Researcher: An arginine on the target reaches two helices of this 74-residue minibinder at once. The target is a putative PIN-family toxin component of a toxin-antitoxin system from Egibacter rhizosphaerae.

Target sequence: MTLRVVIDPNVLLSALIAPGGASDQAVRRIVVHATPIASPELLDRFVQRAREERFRRWFSVAGAEELAGQLAELAEVAEDAAHVPAVGVADPSDDYLVALARRRRADRLLTGDRGIHRALDGADDLRVVSPSDLLGEFPADADSRSEGA

Starting binder: MDYKNMSKEELKELFEKAYDAYEDGDKEKVKELLDLESVEDAFAQMANLGGGEGFSSDFIQLYDYSYDLKEEEK

Modeller: That is target R114, which meets binder helices 1 and 4. Helix 4 also runs past target R49 and R54, while helix 3 rests against target R57 and W58. All the structures and outcomes here are computed predictions rather than measurements.

Researcher: Does predicted binding get worse or better with Y19W+D68E in the binder?

Modeller: Worse than the start, most likely. In helix 1, tryptophan lies against target R114 as tyrosine did, and in helix 4, glutamate keeps the salt bridge to target R54. Both side chains grow, but the contacts don't explain the decline.

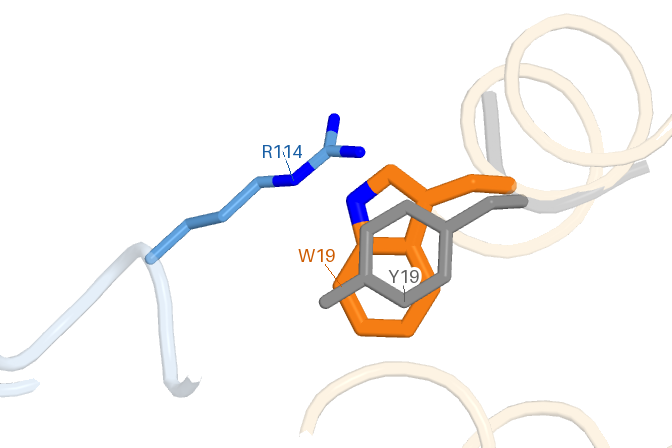
Y19W beside target R114, with the old side chain gray, the new one orange and the target blue. Here and below, any dashes link polar atoms that lie close in one sampled model; the description keeps to bonds found in a majority of the models.

Researcher: Is S57A likely to strengthen binding?

Modeller: No, it is probably neutral. This helix 4 position still touches target V11, but without its hydroxyl it loses a hydrogen bond to the backbone of target G112. That bond apparently adds little. The serine stays.

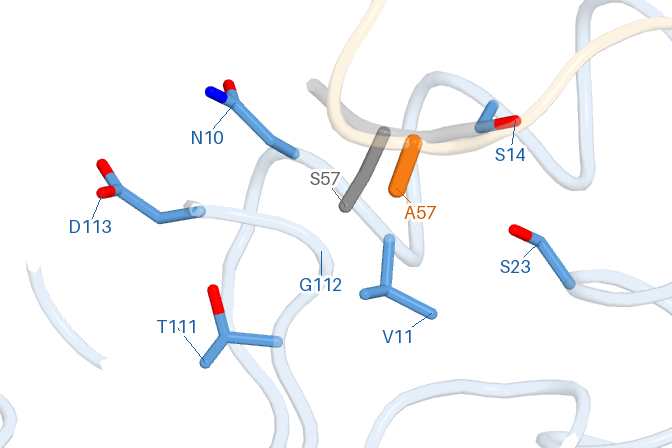
S57A among target residues including V11, S14 and G112.

Researcher: Would Y19E hold the target more firmly than the best design so far?

Modeller: No, less firmly, by prediction. Glutamate keeps contact with target R114 and adds a salt bridge. Binder D20 also pairs with that arginine, while binder E16 lets go. Reshuffling the acids seems a poor replacement for a ring against arginine's flat guanidinium group.

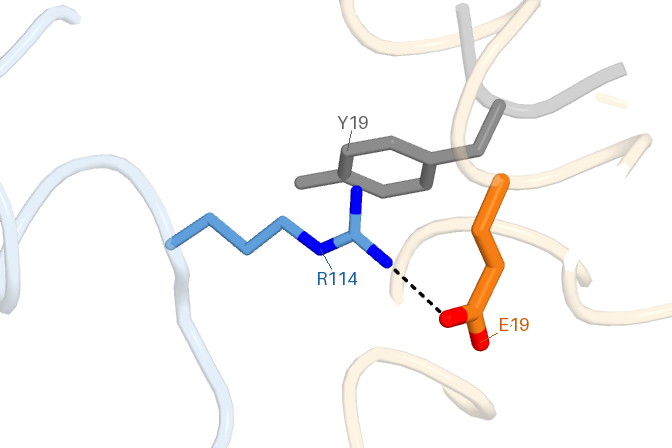
Y19E beside target R114.

Researcher: Is binding expected to get worse or better with Y19D?

Modeller: Worse, most likely. The short aspartate trades the ring's packing for a salt bridge to target R114. The binder shifts, and its E16 and D58 both lose their bridges to that arginine, so the new pairing may cost more than it supplies.

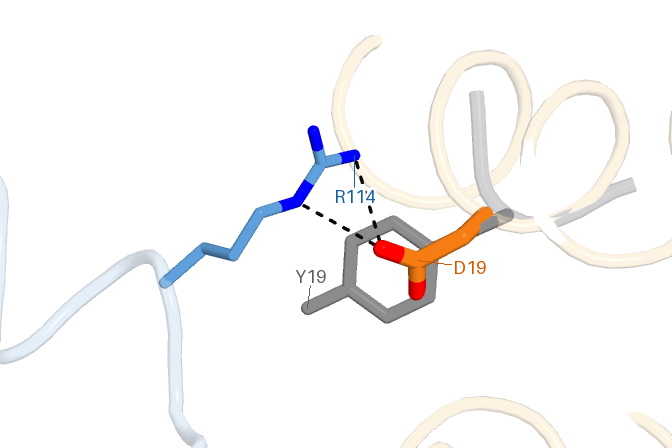
Y19D beside target R114.

Researcher: Is F59Q likely to strengthen binding?

Modeller: No, it probably weakens it. Binder F59, in helix 4, only grazes target R114, and glutamine makes no lasting contact, though binder D64 gains a backbone hydrogen bond with target R54. The contacts explain little; perhaps the phenylalanine supports the binder's own fold.

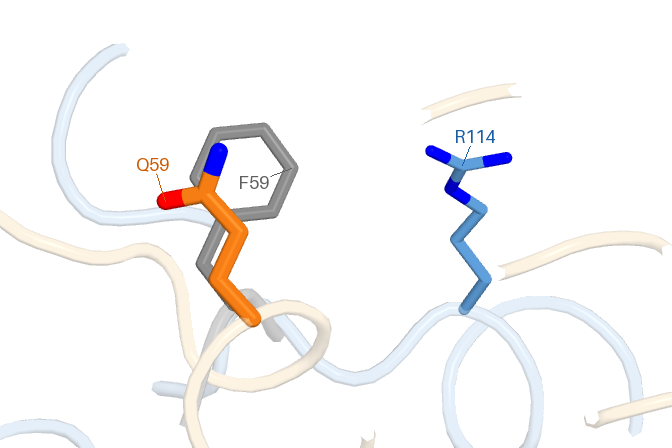
F59Q with target R114.

Researcher: Would A44R+Y63H leave the target more firmly bound?

Modeller: No, less firmly, in the model. Binder A44 in helix 3 and Y63 in helix 4 both nestle against target W58, which their replacements merely brush. Also gone are the tyrosine's packing with target R54 and F55 and its hydrogen bond to the R54 backbone. Loosening this aromatic cluster plausibly hurts, though neither substitution is isolated.

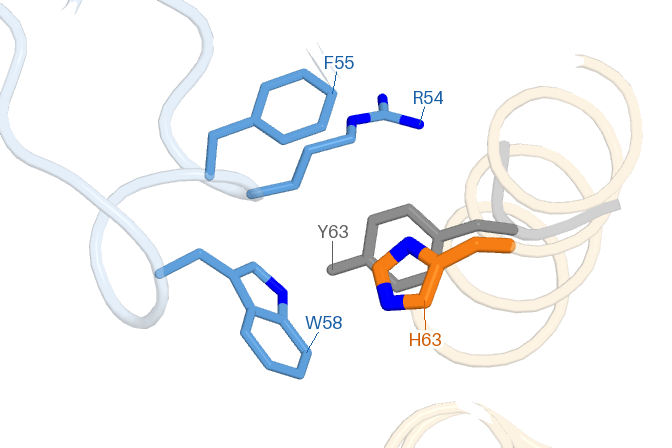
Y63H with target R54, F55 and W58.

Researcher: Does the Y19F+N48K mutant come out worse or better?

Modeller: Most likely neither, so it is not carried forward. Phenylalanine preserves the ring against target R114, suggesting that the tyrosine hydroxyl is dispensable. Binder position 48, in helix 3, has no persistent contact with the target as either asparagine or lysine.

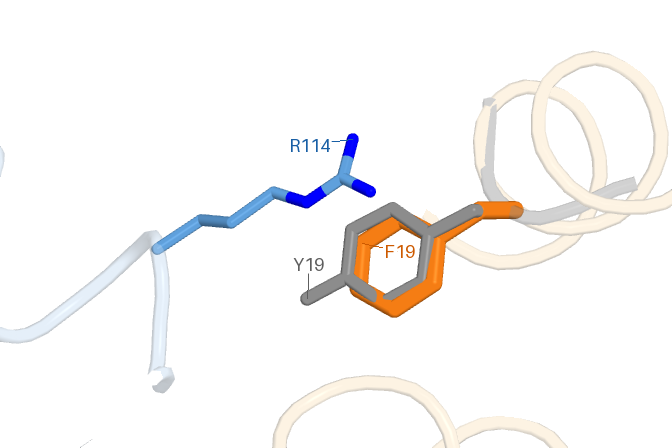
Y19F beside target R114.

Researcher: Is Y19H+S57G likely to strengthen binding?

Modeller: No, it is probably neutral, and the start remains the best design so far. Histidine keeps a ring on target R114, while glycine gives up the serine's hold on target V11 and G112. The binder repositions, with its D20, E23 and S56 engaging the arginine as its D58 disengages. Gains and losses may cancel.

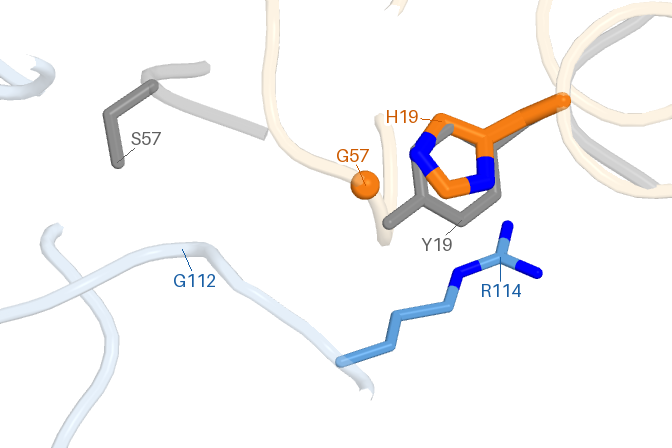
Y19H+S57G with target G112 and R114, the old binder overlaid on the new pose.

Researcher: Would F55L+Y63S hold the target more firmly?

Modeller: No, less firmly, by prediction. The binder's F55, in helix 4, lies against target S14 and I17, whereas leucine finds no stable contact. Serine at 63 hydrogen-bonds to target R54 but no longer covers target F55 and W58, and binder D68 loses its salt bridge. Either missing ring could be responsible.

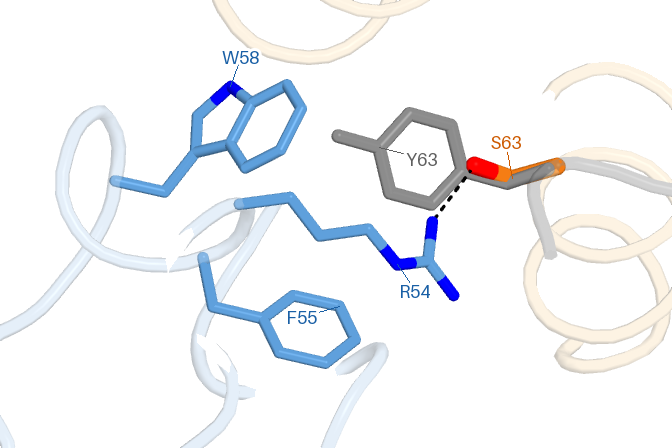
Y63S with target R54, F55 and W58.

Researcher: Does predicted binding get worse or better with A44L+Y67G?

Modeller: Far worse, most likely. The binder can no longer be placed reliably, so its new contacts are unknown. Leucine might crowd target W58 where alanine fitted. Glycine removes a ring from target R54 and could also destabilize helix 4.

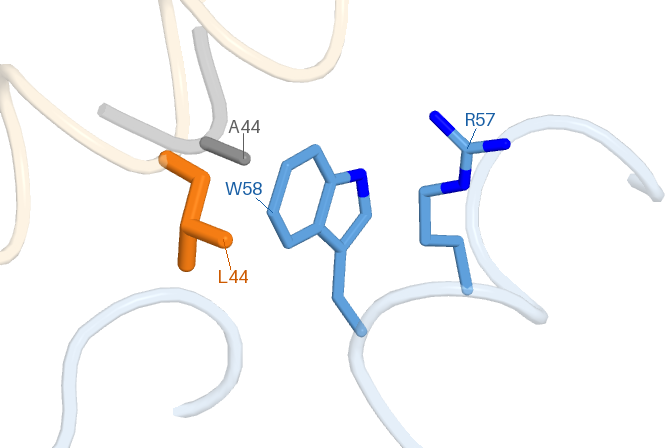
A44L with target R57 and W58.

Researcher: Is E23Q+A47G likely to strengthen binding?

Modeller: No, it probably weakens it. Neutral glutamine in helix 1 loses the salt bridge to target R118. In helix 3, alanine skims target I17 and A18, and glycine skims only A18. The lost charge or a more flexible helix could each matter.

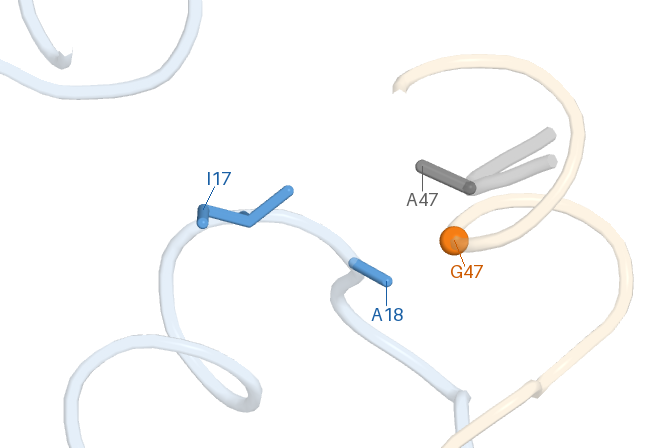
A47G with target I17 and A18.

Researcher: Would D58H leave the target more firmly bound?

Modeller: No, about as firmly, in the model, so it is not kept. This helix 4 position still leans on target R114, with a hydrogen bond replacing the salt bridge. A negative charge here appears unnecessary.

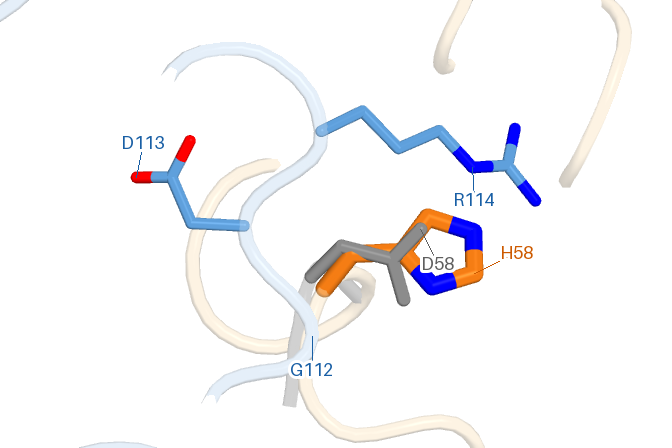
D58H with target G112, D113 and R114.

Researcher: Is binding expected to get worse or better with D58A?

Modeller: Better, most likely, and this becomes the best design so far. Alanine gives up the salt bridge and only brushes target G112 and R114, while binder F55 gains contact with target A18. Perhaps a polar group here costs more to strip of water than it earns back. Aspartate may also be uncomfortable near target D113.

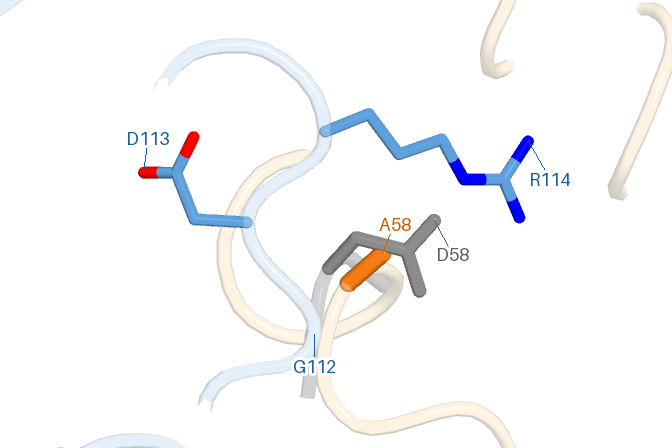
D58A with target G112, D113 and R114.

Researcher: On top of D58A, is Y19R+E40D likely to strengthen binding?

Modeller: No, it probably weakens it greatly. Arginine puts a positive charge beside target R114, which loses binder E16 although it picks up binder D20 and E23. In helix 3, aspartate turns a glancing contact into a salt bridge with target R57. Repulsion at 19 is the plausible cause, though the pair cannot prove it.

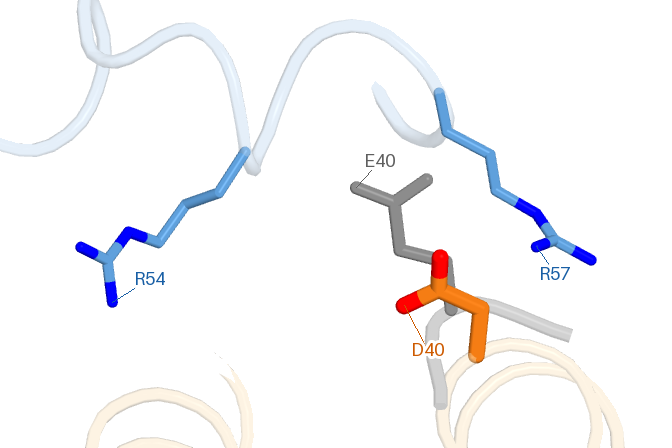
E40D with target R54 and R57.

Researcher: Would A58V+Q61K hold the target more firmly than the best design so far?

Modeller: Yes, more firmly, by prediction, and both are carried forward. Valine settles against target R114. In helix 4, Q61 offered a hydrogen bond to target D113, whereas lysine forms salt bridges with target D91, D94 and D113. A positive charge should suit that acidic cluster, but neither substitution can be credited alone.

Elsewhere, binder F55 leaves target S14, I17 and A18. Binder F43 reaches target I17, and binder G51 and S57 gain backbone hydrogen bonds with target A22 and S14, respectively.

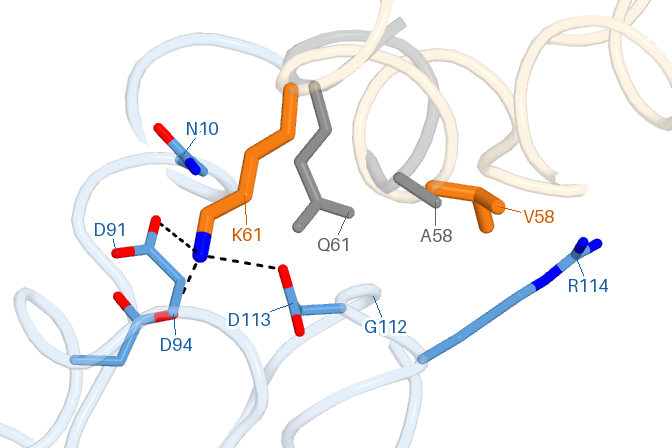
A58V+Q61K with target residues including D91, D94, D113 and R114.

Researcher: From there, does predicted binding get worse or better with G51T?

Modeller: Far worse, most likely. The helix 3 glycine bonds backbone to backbone with target A22, while threonine makes no lasting contact, and binder F43 slips off target I17. This close approach may need glycine's small size or its backbone freedom.

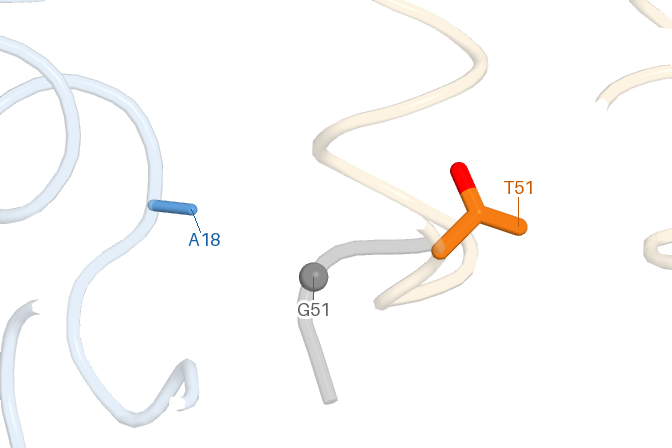
G51T with target A18.

Researcher: Is V58E likely to strengthen binding?

Modeller: No, it probably weakens it. Glutamate stays against target R114 and restores a salt bridge, but binder G51 loses target A22, and binder F55 replaces F43 on target I17. Together with D58A, this suggests that the position prefers a small nonpolar side chain, despite the neighboring arginine.

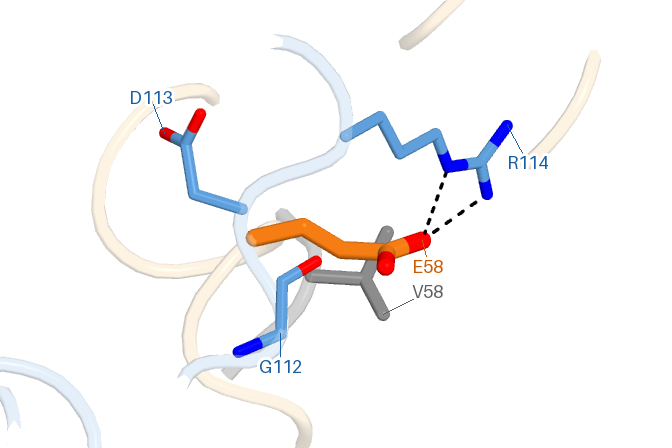
V58E with target G112, D113 and R114.

Researcher: Would E16A leave the target more firmly bound?

Modeller: No, far less firmly, in the model. Alanine removes a helix 1 salt bridge to target R114, and binder F43 and G51 lose target I17 and A22. Unlike an acid at 58, this one seems to help hold the whole binder in position.

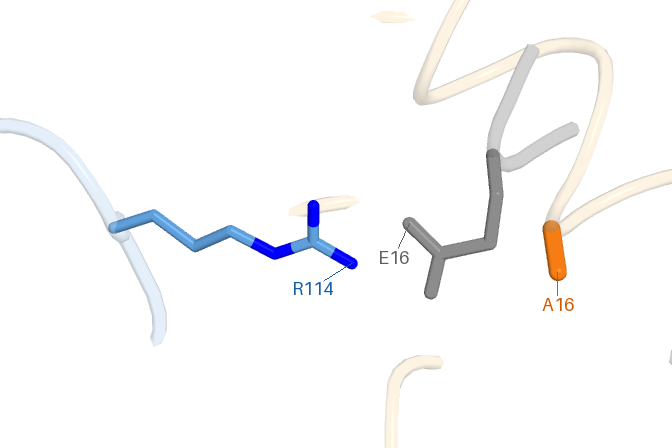
E16A with target R114.

Researcher: Is binding expected to get worse or better with D64V?

Modeller: Far worse, most likely. The helix 4 aspartate bridges target R49 and R54. Valine touches both but cannot balance their charges, which probably accounts for the drop. The backbone hydrogen bonds to target A22 and S14 disappear too.

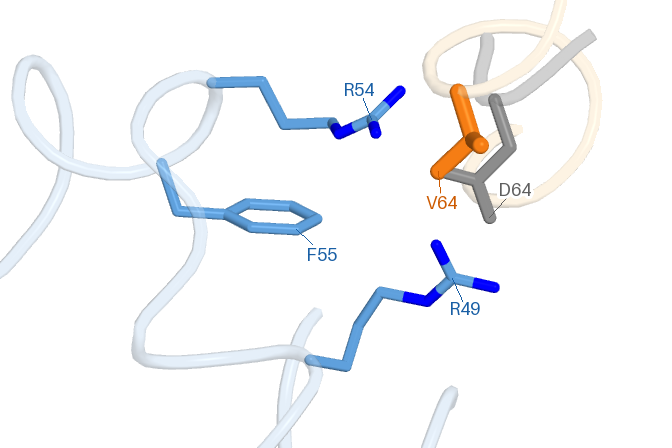
D64V with target R49, R54 and F55.

Researcher: Which design is best overall?

Modeller: The one carrying D58V+Q61K relative to the start. It is predicted to bind far better than the starting design, with a confidently modelled interface.

Final sequence: MDYKNMSKEELKELFEKAYDAYEDGDKEKVKELLDLESVEDAFAQMANLGGGEGFSSVFIKLYDYSYDLKEEEK

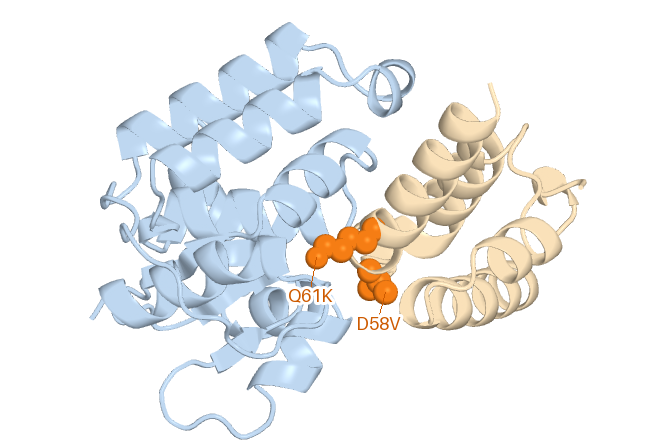
The final complex, with the target pale blue, the binder pale orange and the side chains of D58V+Q61K as orange spheres.

Researcher: What does this target want from a binder?

Modeller: The predictions favor precisely placed charges: binder acids at 16 for target R114 and at 64 for target R49 and R54. With evidence only from paired substitutions, they also favor an acid at 23 for target R118 and lysine at 61 for target D91, D94 and D113.

Beside target R114, they favor a single aromatic ring at binder position 19 and a small nonpolar residue at 58. They also favor keeping binder G51 against target A22, and retaining binder F59. The best design covers target W58 and R54 with its F43, A44, Y63 and Y67, though their individual contributions are unresolved.

In the binder, the predictions discourage a charge at 19, an acid at 58, a branched side chain at 51 and removal of the acids at 16 or 64. An extra salt bridge is not automatically a gain, because acids facing the same arginine can help from one position and hinder from another.